# Tuning a minibinder against ribosomal protein L7Ae

The target is ribosomal protein L7Ae from Lactobacillus iners: MINRLNNKALNMLGLAQKAGKMVGGYDATNIAILNKKAILVFIASDISNNTREKVLFACQKNNINVCRQFSTAELSHIMGKNRKILAVTDSGFAKAIMKKINEGE

The starting design is an 80-residue minibinder: NNDTPEEKRQKDDLQMQIFEVLEEFFDLEFQGKLSEEDKREASRLIRGQSAVASNPKKTVEDKRQYLEKVQKLLAKIQAQ

Predicted starting complex, target first:
């Protein structure tokens, strides 16, 4: 049984999803990066090296913050579907999430 | 959008306060403290916040009233 995770940053990400302020999946995330809609990108800690490097390169080139600390299982749990890559597309939610990430360290 | 610098700051602060309350509903659900009625109402408030909390066209007072609405639900749950 996977232990239930109470993480404030993930809870905020769940809020962003319910509010329609994120996109999920590799293709949608890449489009959001290129169209300057992505503010914060999540890359699952256990994603393949090839996919990780492609997304990291796009984020670095576009000065987009990246969170890599959560596994596919952790992201999928809060999202309610299988998710390895996603982008938050609202500055308010992105700031709130980044604040929680920094405080949770 | 005709916000003064002070109005923009107030809106940003209210938006953050609303998000903090909405995030608490996830914590309460995780703790098993939400009835089915409270889960439905919390979900409505989470879905509805984008029309108010993160909407630049809504006024400081609109956002303040939304904050009061989410705080009222939180207080109800905490009193149980």
């Amino acid at each position: 049984m996977i232990n239930r995770l109470n993480n404030k940053a993930l809870n905020m990400l769940g809020l962003a999803q319910k509010a329609g302020k994120m996109v999920g999946g590799y293709d949608a995330t890449n489009i959001a990066i290129l169209n300057k809609k992505a503010i914060l990108v999540f890359i699952a800690s256990d994603i393949s090296n090839n996919t990780r490097e492609k997304v990291l390169f796009a984020c670095q080139k576009n000065n987009i913050n990246v969170c890599r600390q959560f596994s596919t299982a952790e992201l999928s749990h809060i999202m309610g579907k299988n998710r390895k890559i996603l982008a938050v597309t609202d500055s308010g939610f992105a700031k709130a999430i980044m604040k929680k990430i920094n405080e949770g360290e | 959008n005709n916000d003064t610098p002070e109005e923009k700051r107030q809106k940003d602060d209210l938006q953050m306060q609303i998000f903090e309350v909405l995030e608490e509903f996830f914590d309460l659900e995780f703790q098993g403290k939400l009835s089915e009625e409270d889960k439905r109402e919390a979900s409505r408030l989470i879905r509805g916040q984008s029309a108010v909390a993160s909407n630049p066209k809504k006024t400081v007072e609109d956002k303040r009233q939304y904050l009061e609405k989410v705080q009222k639900l939180l207080a109800k749950i905490q009193a149980q």

The site is largely helical. The target's Met12, Leu15, Phe93 and Ala96 offer a nonpolar surface, bordered by Lys8, Asn11, Lys18 and Lys100. The binder lays its first helix across this surface and adds Ile46 and Gln49 from its second.

All structures and binding effects here are computed, not measured. Each round makes one mutation in the reference, the best binder so far, and is judged against it.

## The first helix, from position 23 to 30

Round 1. How does Glu23 to His affect binding? Prediction: very unfavourably. In the reference, Glu23 rests against the target's Met12, forms a salt bridge with Lys8 and hydrogen-bonds to Asn11. Histidine cannot supply that negative charge, but the mutant has no reliably modelled placement on the target, so the cause stays open.

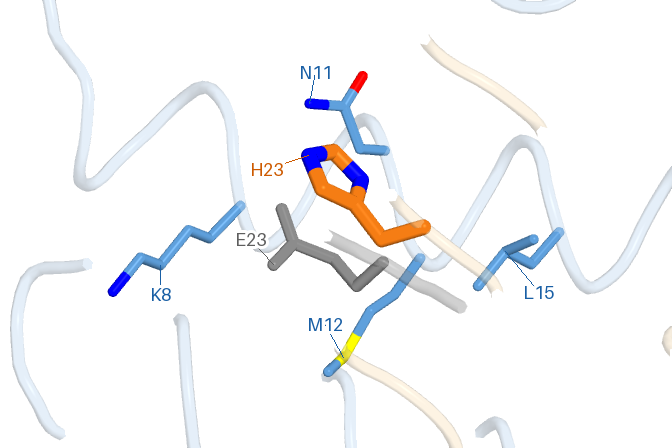
Glu23 to His, with the old side chain in gray, the new one in orange, and target Lys8, Asn11, Met12 and Leu15 in blue. In every panel, a dashed line is a polar contact in that particular model; the text counts only contacts that most of the models share.

Round 2. Does Phe26 to Val make the binder stick better? Prediction: yes, much better. Valine keeps the ring's contacts with target Asn11, Leu15 and Lys18 but gives up Gly14, and the binder's Phe30 now reaches target Ile78. The smaller side chain may let the helix settle more comfortably. This variant becomes the reference.

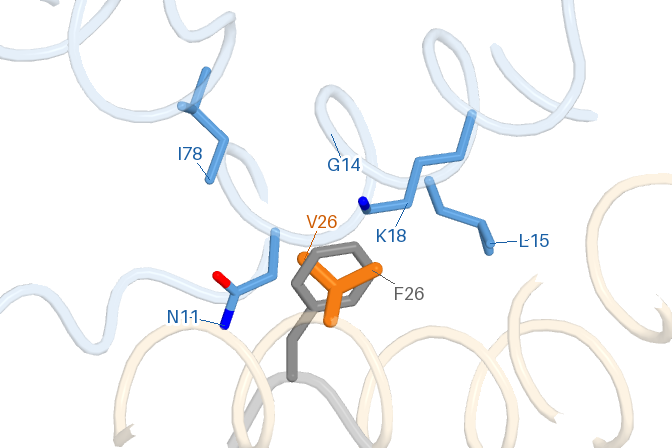
Phe26 to Val, with target Asn11, Gly14, Leu15, Lys18 and Ile78.

Round 3. Does Phe30 to Ile weaken binding? Prediction: no, binding looks unaffected. Either side chain meets target Ile78, suggesting that this contact needs no aromatic ring. The binder's Glu23 loses its salt bridge to target Lys8 at no evident net cost. Phe30 stays.

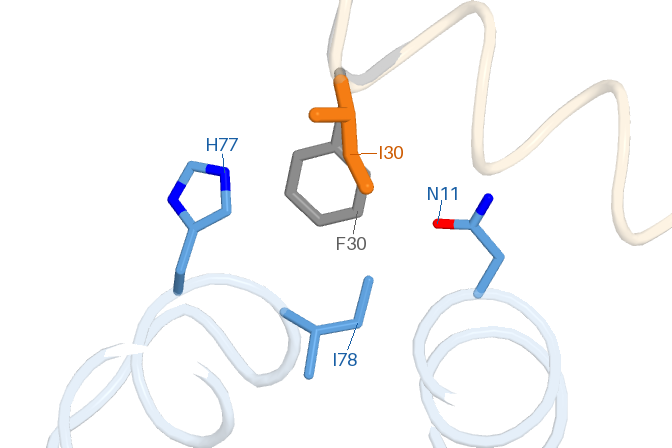
Phe30 to Ile, near target His77 and Ile78.

Round 4. What's the likely effect of Val26 to Met? Prediction: a loss in binding. Methionine still touches target Asn11 and Leu15, but not Lys18, which also loses its salt bridge to the binder's Glu29. The binder's Phe30 trades target Ile78 for Asn6. A longer side chain seems to unsettle this stretch despite new contacts elsewhere, and Val26 stays.

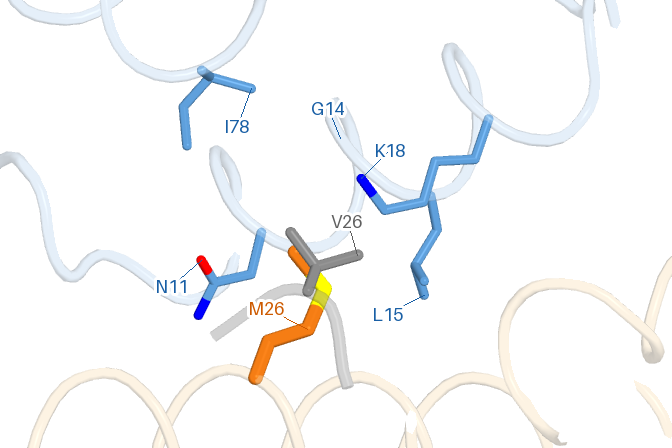
Val26 to Met, with target Asn11, Leu15, Lys18 and Ile78.

Round 5. What does Phe30 to Leu do to binding? Prediction: binding improves. Leucine lies against target Ile78, as phenylalanine and isoleucine do. Its shape may fit better, though the contacts alone don't explain the gain. Leu30 joins Val26 in the reference.

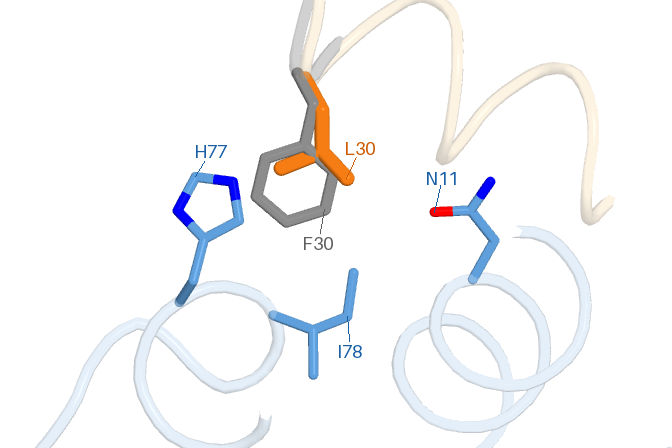
Phe30 to Leu, near target His77 and Ile78.

## The surface around target Met12 and Ala96

Round 6. Does Phe19 to Tyr tighten binding? Prediction: no, it stays roughly where it is. Both rings sit against target Met12 and Phe93, with tyrosine touching Leu15 in place of Gly92. The added hydroxyl appears tolerated, but the reference keeps Phe19.

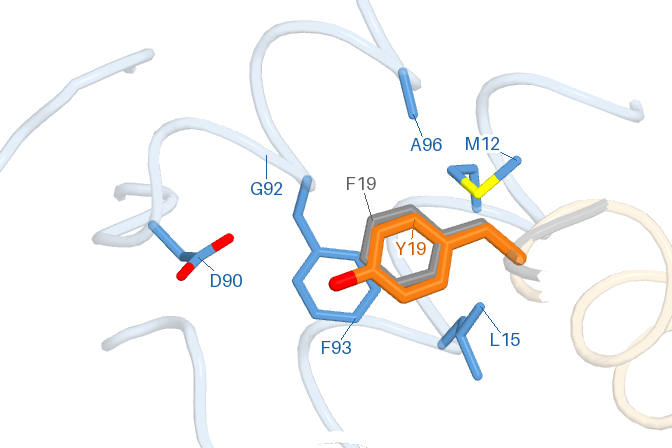
Phe19 to Tyr, with target Met12, Leu15, Gly92 and Phe93.

Round 7. Does Glu20 to Asp weaken binding? Prediction: no, it looks unchanged. The shorter acid loses glutamate's packing against target Lys100 but preserves the salt bridge, so the extra length seems to matter little. Glu20 stays.

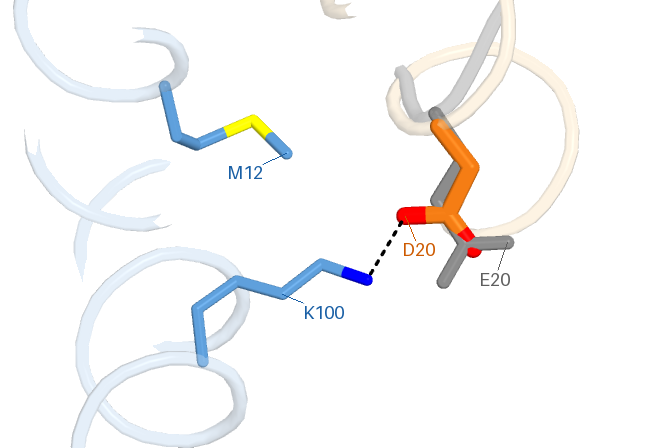
Glu20 to Asp, near target Met12 and Lys100.

Round 8. What should we expect from Met16 to Glu? Prediction: a large loss in binding. Methionine lies against target Ala96 and Lys99, whereas glutamate only forms a salt bridge with Lys99. An ion pair that competes with water is probably a poor exchange for nonpolar packing. Met16 stays.

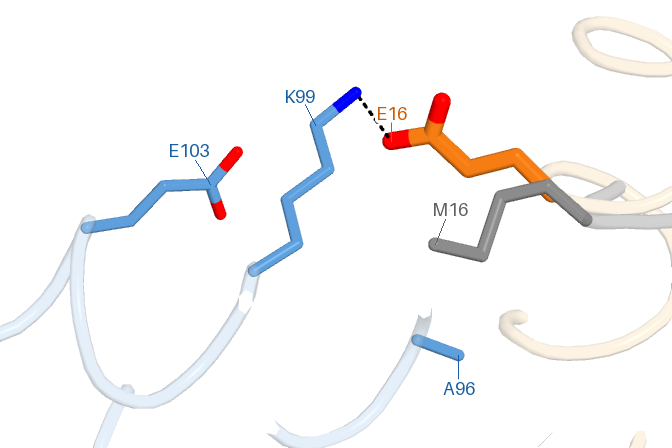
Met16 to Glu, with target Ala96, Lys99 and Glu103.

Round 9. How does Phe19 to Ile affect binding? Prediction: binding suffers badly. Isoleucine keeps target Met12 and Phe93 and swaps Gly92 for Ala96. Along the helix, however, the binder's Glu20 and Val26 lose packing on target Lys100 and Lys18, and its Asp27 loses a hydrogen bond to target Asn11. Since tyrosine is tolerated, a ring here may help seat the whole helix. Phe19 stays.

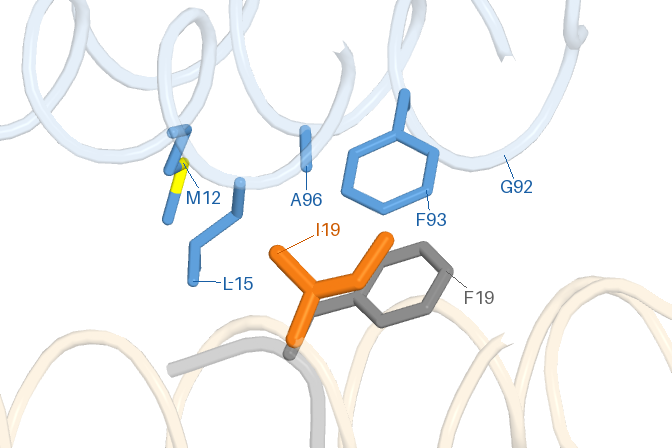
Phe19 to Ile, with target Met12, Gly92, Phe93 and Ala96.

Round 10. Does Glu23 to Pro help the binder stick? Prediction: no, it makes binding worse. Proline touches target Asn11, Met12 and Leu15, but gives up glutamate's salt bridge to Lys8 and hydrogen bond to Asn11. It also lacks the backbone NH that a helix relies on, which may contribute. The mutation is dropped.

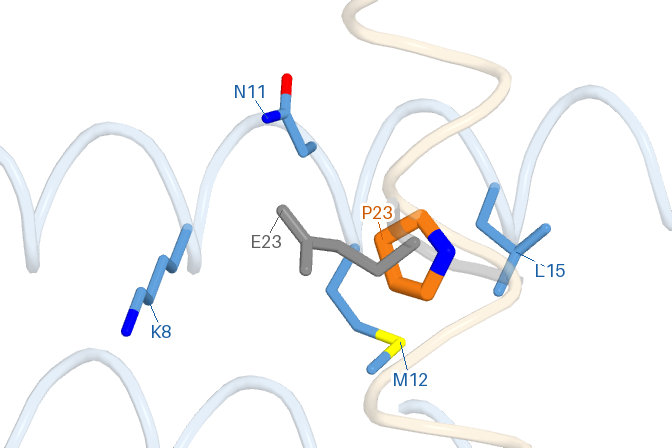
Glu23 to Pro, with target Lys8, Asn11, Met12 and Leu15.

Round 11. Does Glu23 to Leu weaken binding? Prediction: yes, severely. Leucine loses the same polar links and reaches the same target residues as proline. The binder also shifts, and its Val26 comes away from target Asn11 and Leu15. Leucine may be too broad for this spot, and the reference is unchanged.

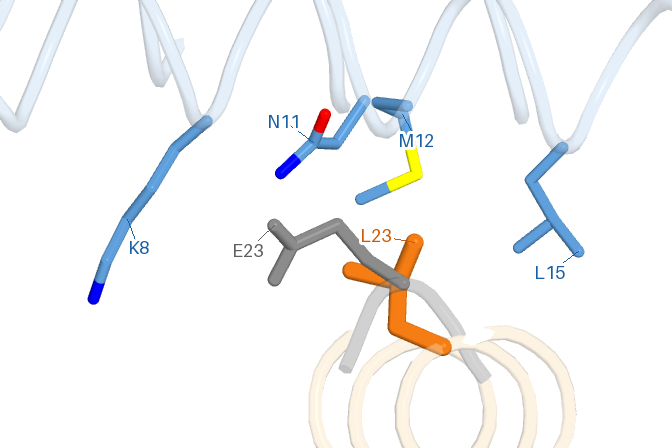
Glu23 to Leu, with target Lys8, Asn11, Met12 and Leu15.

## Across both binder helices

Round 12. What's the likely effect of Leu30 to Asp? Prediction: a steep loss in binding. The contact with target Ile78 disappears, and aspartate merely grazes Met1. The binder moves, separating its Glu23 from target Asn11. A short, charged side chain is probably a poor partner for the nonpolar surface that leucine covers. Leu30 stays.

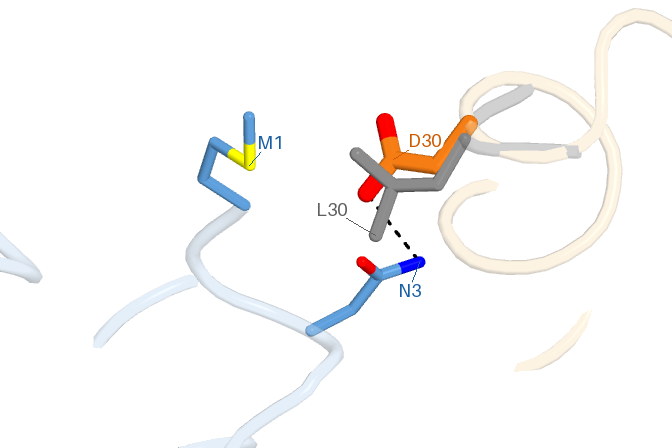
Leu30 to Asp, with the old binder laid onto the new pose near target Met1 and Asn3.

Round 13. What does Gln49 to Tyr do to binding? Prediction: the effect is strongly unfavourable. Both side chains reach target Phe93 from the second helix, but with tyrosine the first helix loses packing on target Lys18 and Lys100 and a hydrogen bond to Asn11. The bulky ring may nudge that helix out of place. Gln49 stays.

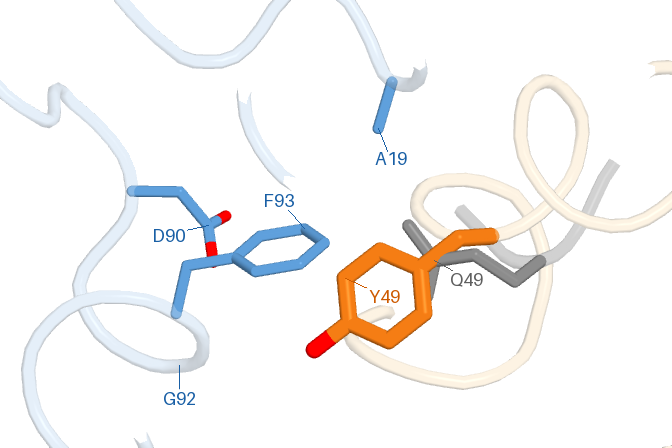
Gln49 to Tyr, with target Ala19, Asp90, Gly92 and Phe93.

Round 14. Does Glu23 to Ala make the binder stick better? Prediction: yes, it improves binding. Alanine forgoes glutamate's polar links and nestles against target Asn11, Met12 and Leu15. The binder's Phe19 gains target Ala96, although its Val26 loses packing on target Asn11 and its Asp27 loses a hydrogen bond there. Proline and leucine touch the same residues as alanine and fare worse, so the advantage probably lies in being both small and helix-friendly. Ala23 enters the reference.

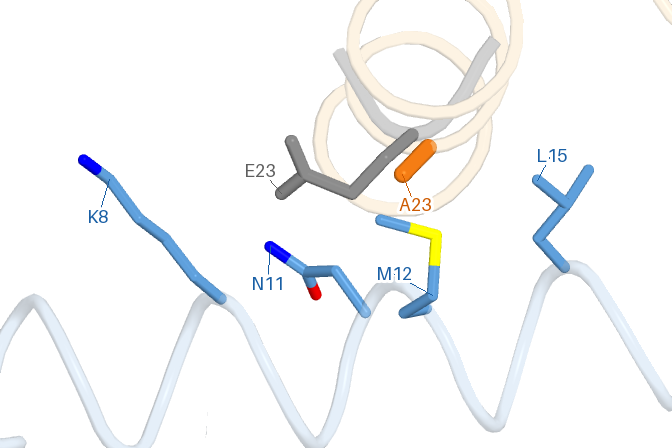
Glu23 to Ala, with target Lys8, Asn11, Met12 and Leu15.

## Around target Phe93 and Lys100

Round 15. Does Gln49 to Val weaken binding? Prediction: no, it looks about the same. Glutamine now only brushes target Phe93, and valine makes fuller contact. That may be offset by the binder's Phe19 leaving target Met12 and its Ala23 leaving target Leu15. Gln49 stays.

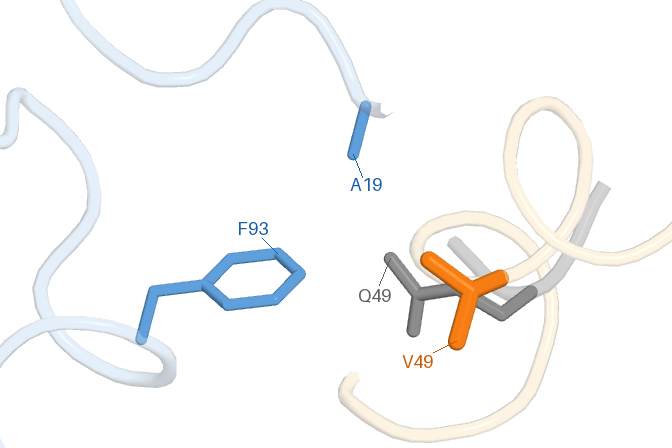
Gln49 to Val, near target Ala19 and Phe93.

Round 16. What should we expect from Glu20 to Tyr? Prediction: weaker binding. Tyrosine leans on target Met12 and Lys100 but cannot keep the salt bridge. The binder's Met16 and Phe19 also lose target Lys99 and Ala96, respectively. A large ring seems a poor substitute for a polar link to the lysine, and Glu20 stays.

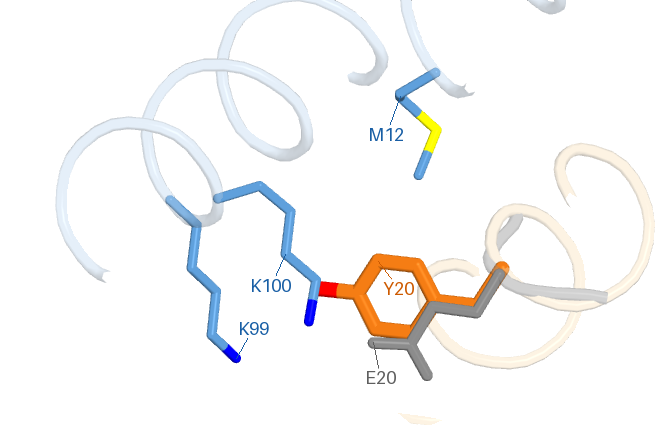
Glu20 to Tyr, with target Met12, Lys99 and Lys100.

Round 17. How does Glu20 to Asn affect binding? Prediction: the effect is roughly neutral. A hydrogen bond to target Lys100 replaces glutamate's salt bridge and packing. Together with the aspartate result, this suggests that a polar link is enough, charged or not. The reference keeps Glu20.

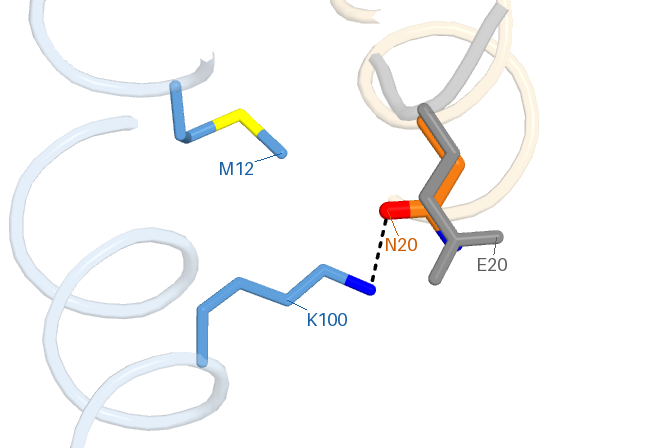
Glu20 to Asn, near target Met12 and Lys100.

Round 18. With Ala23 in the binder, does Phe19 to Tyr tighten binding? Prediction: no, it again stays about level. Tyrosine retains target Met12, Leu15 and Phe93 but not Ala96, and the binder's Ala23 slips off target Leu15. Either ring seems to serve, and Phe19 stays.

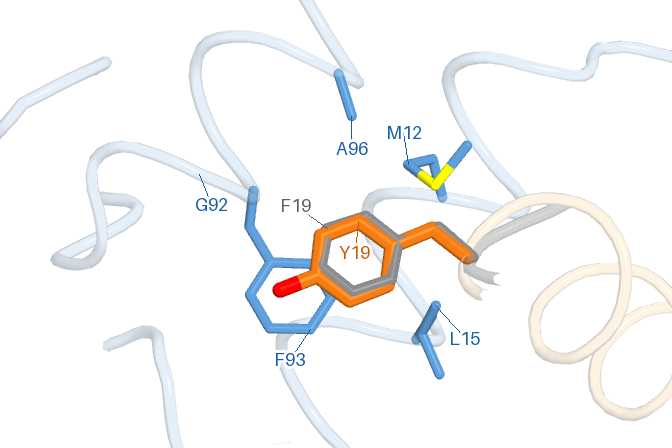
Phe19 to Tyr, with target Met12, Leu15, Phe93 and Ala96.

Round 19. What's the likely effect of Gln49 to Tyr in this reference? Prediction: again a large loss in binding. Tyrosine presses on target Phe93, which glutamine only skims, but the binder's Phe19 trades target Met12 for Gly92, and its Ala23 loses target Leu15. Valine brings the same losses without the penalty, so contacts alone don't explain this, though tyrosine's bulk might. Gln49 stays.

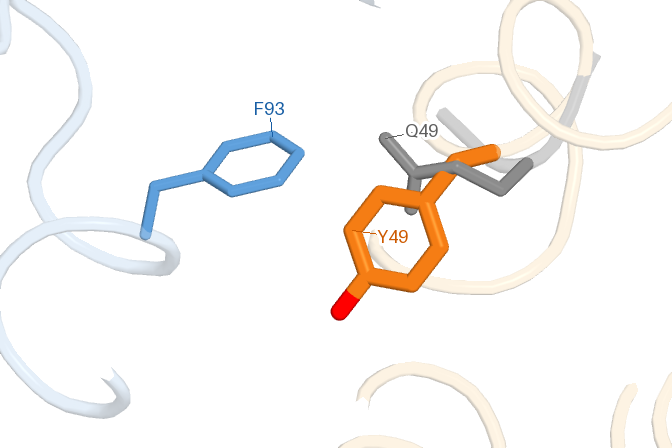
Gln49 to Tyr, beside target Phe93.

## The whole interface

The best design combines Phe26 to Val, Phe30 to Leu and Glu23 to Ala, and is predicted to bind far better than the start, with a confidently modelled interface.

Its sequence is: NNDTPEEKRQKDDLQMQIFEVLAEFVDLELQGKLSEEDKREASRLIRGQSAVASNPKKTVEDKRQYLEKVQKLLAKIQAQ

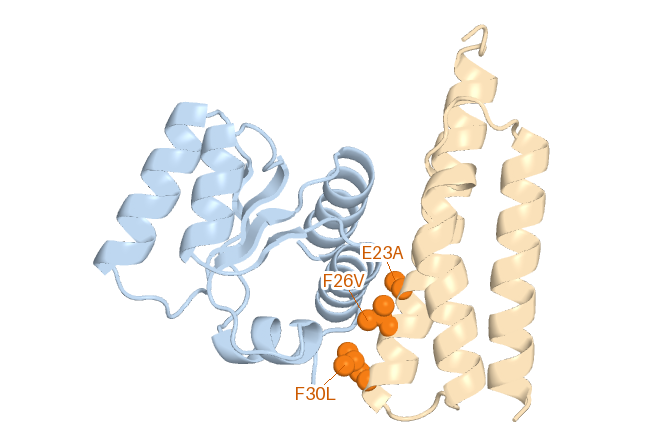
The final complex, with the target in pale blue, the binder in pale orange, and its mutated side chains Ala23, Val26 and Leu30 as orange spheres.

The predictions favour a mostly nonpolar face on the binder's first helix, with each side chain sized to its place. Methionine suits position 16, against target Ala96 and Lys99, and an aromatic ring suits 19, against target Met12 and Phe93. Smaller residues do best over target Leu15, with alanine at 23 and valine at 26. At 30, leucine is the preferred partner for target Ile78.

Position 20 accepts glutamate, aspartate or asparagine as a polar partner for target Lys100, and position 49 accepts glutamine or valine. The binder's Leu22 and Ile46 also cover target Leu15, and its Glu29 pairs with target Lys18, but these positions are untested.

The predictions argue against acids at the nonpolar contacts (glutamate at 16, aspartate at 30), isoleucine in place of the ring at 19, and proline at 23. They also disfavour misplaced bulk: histidine or leucine at 23, phenylalanine or methionine at 26, and tyrosine at 20 or 49.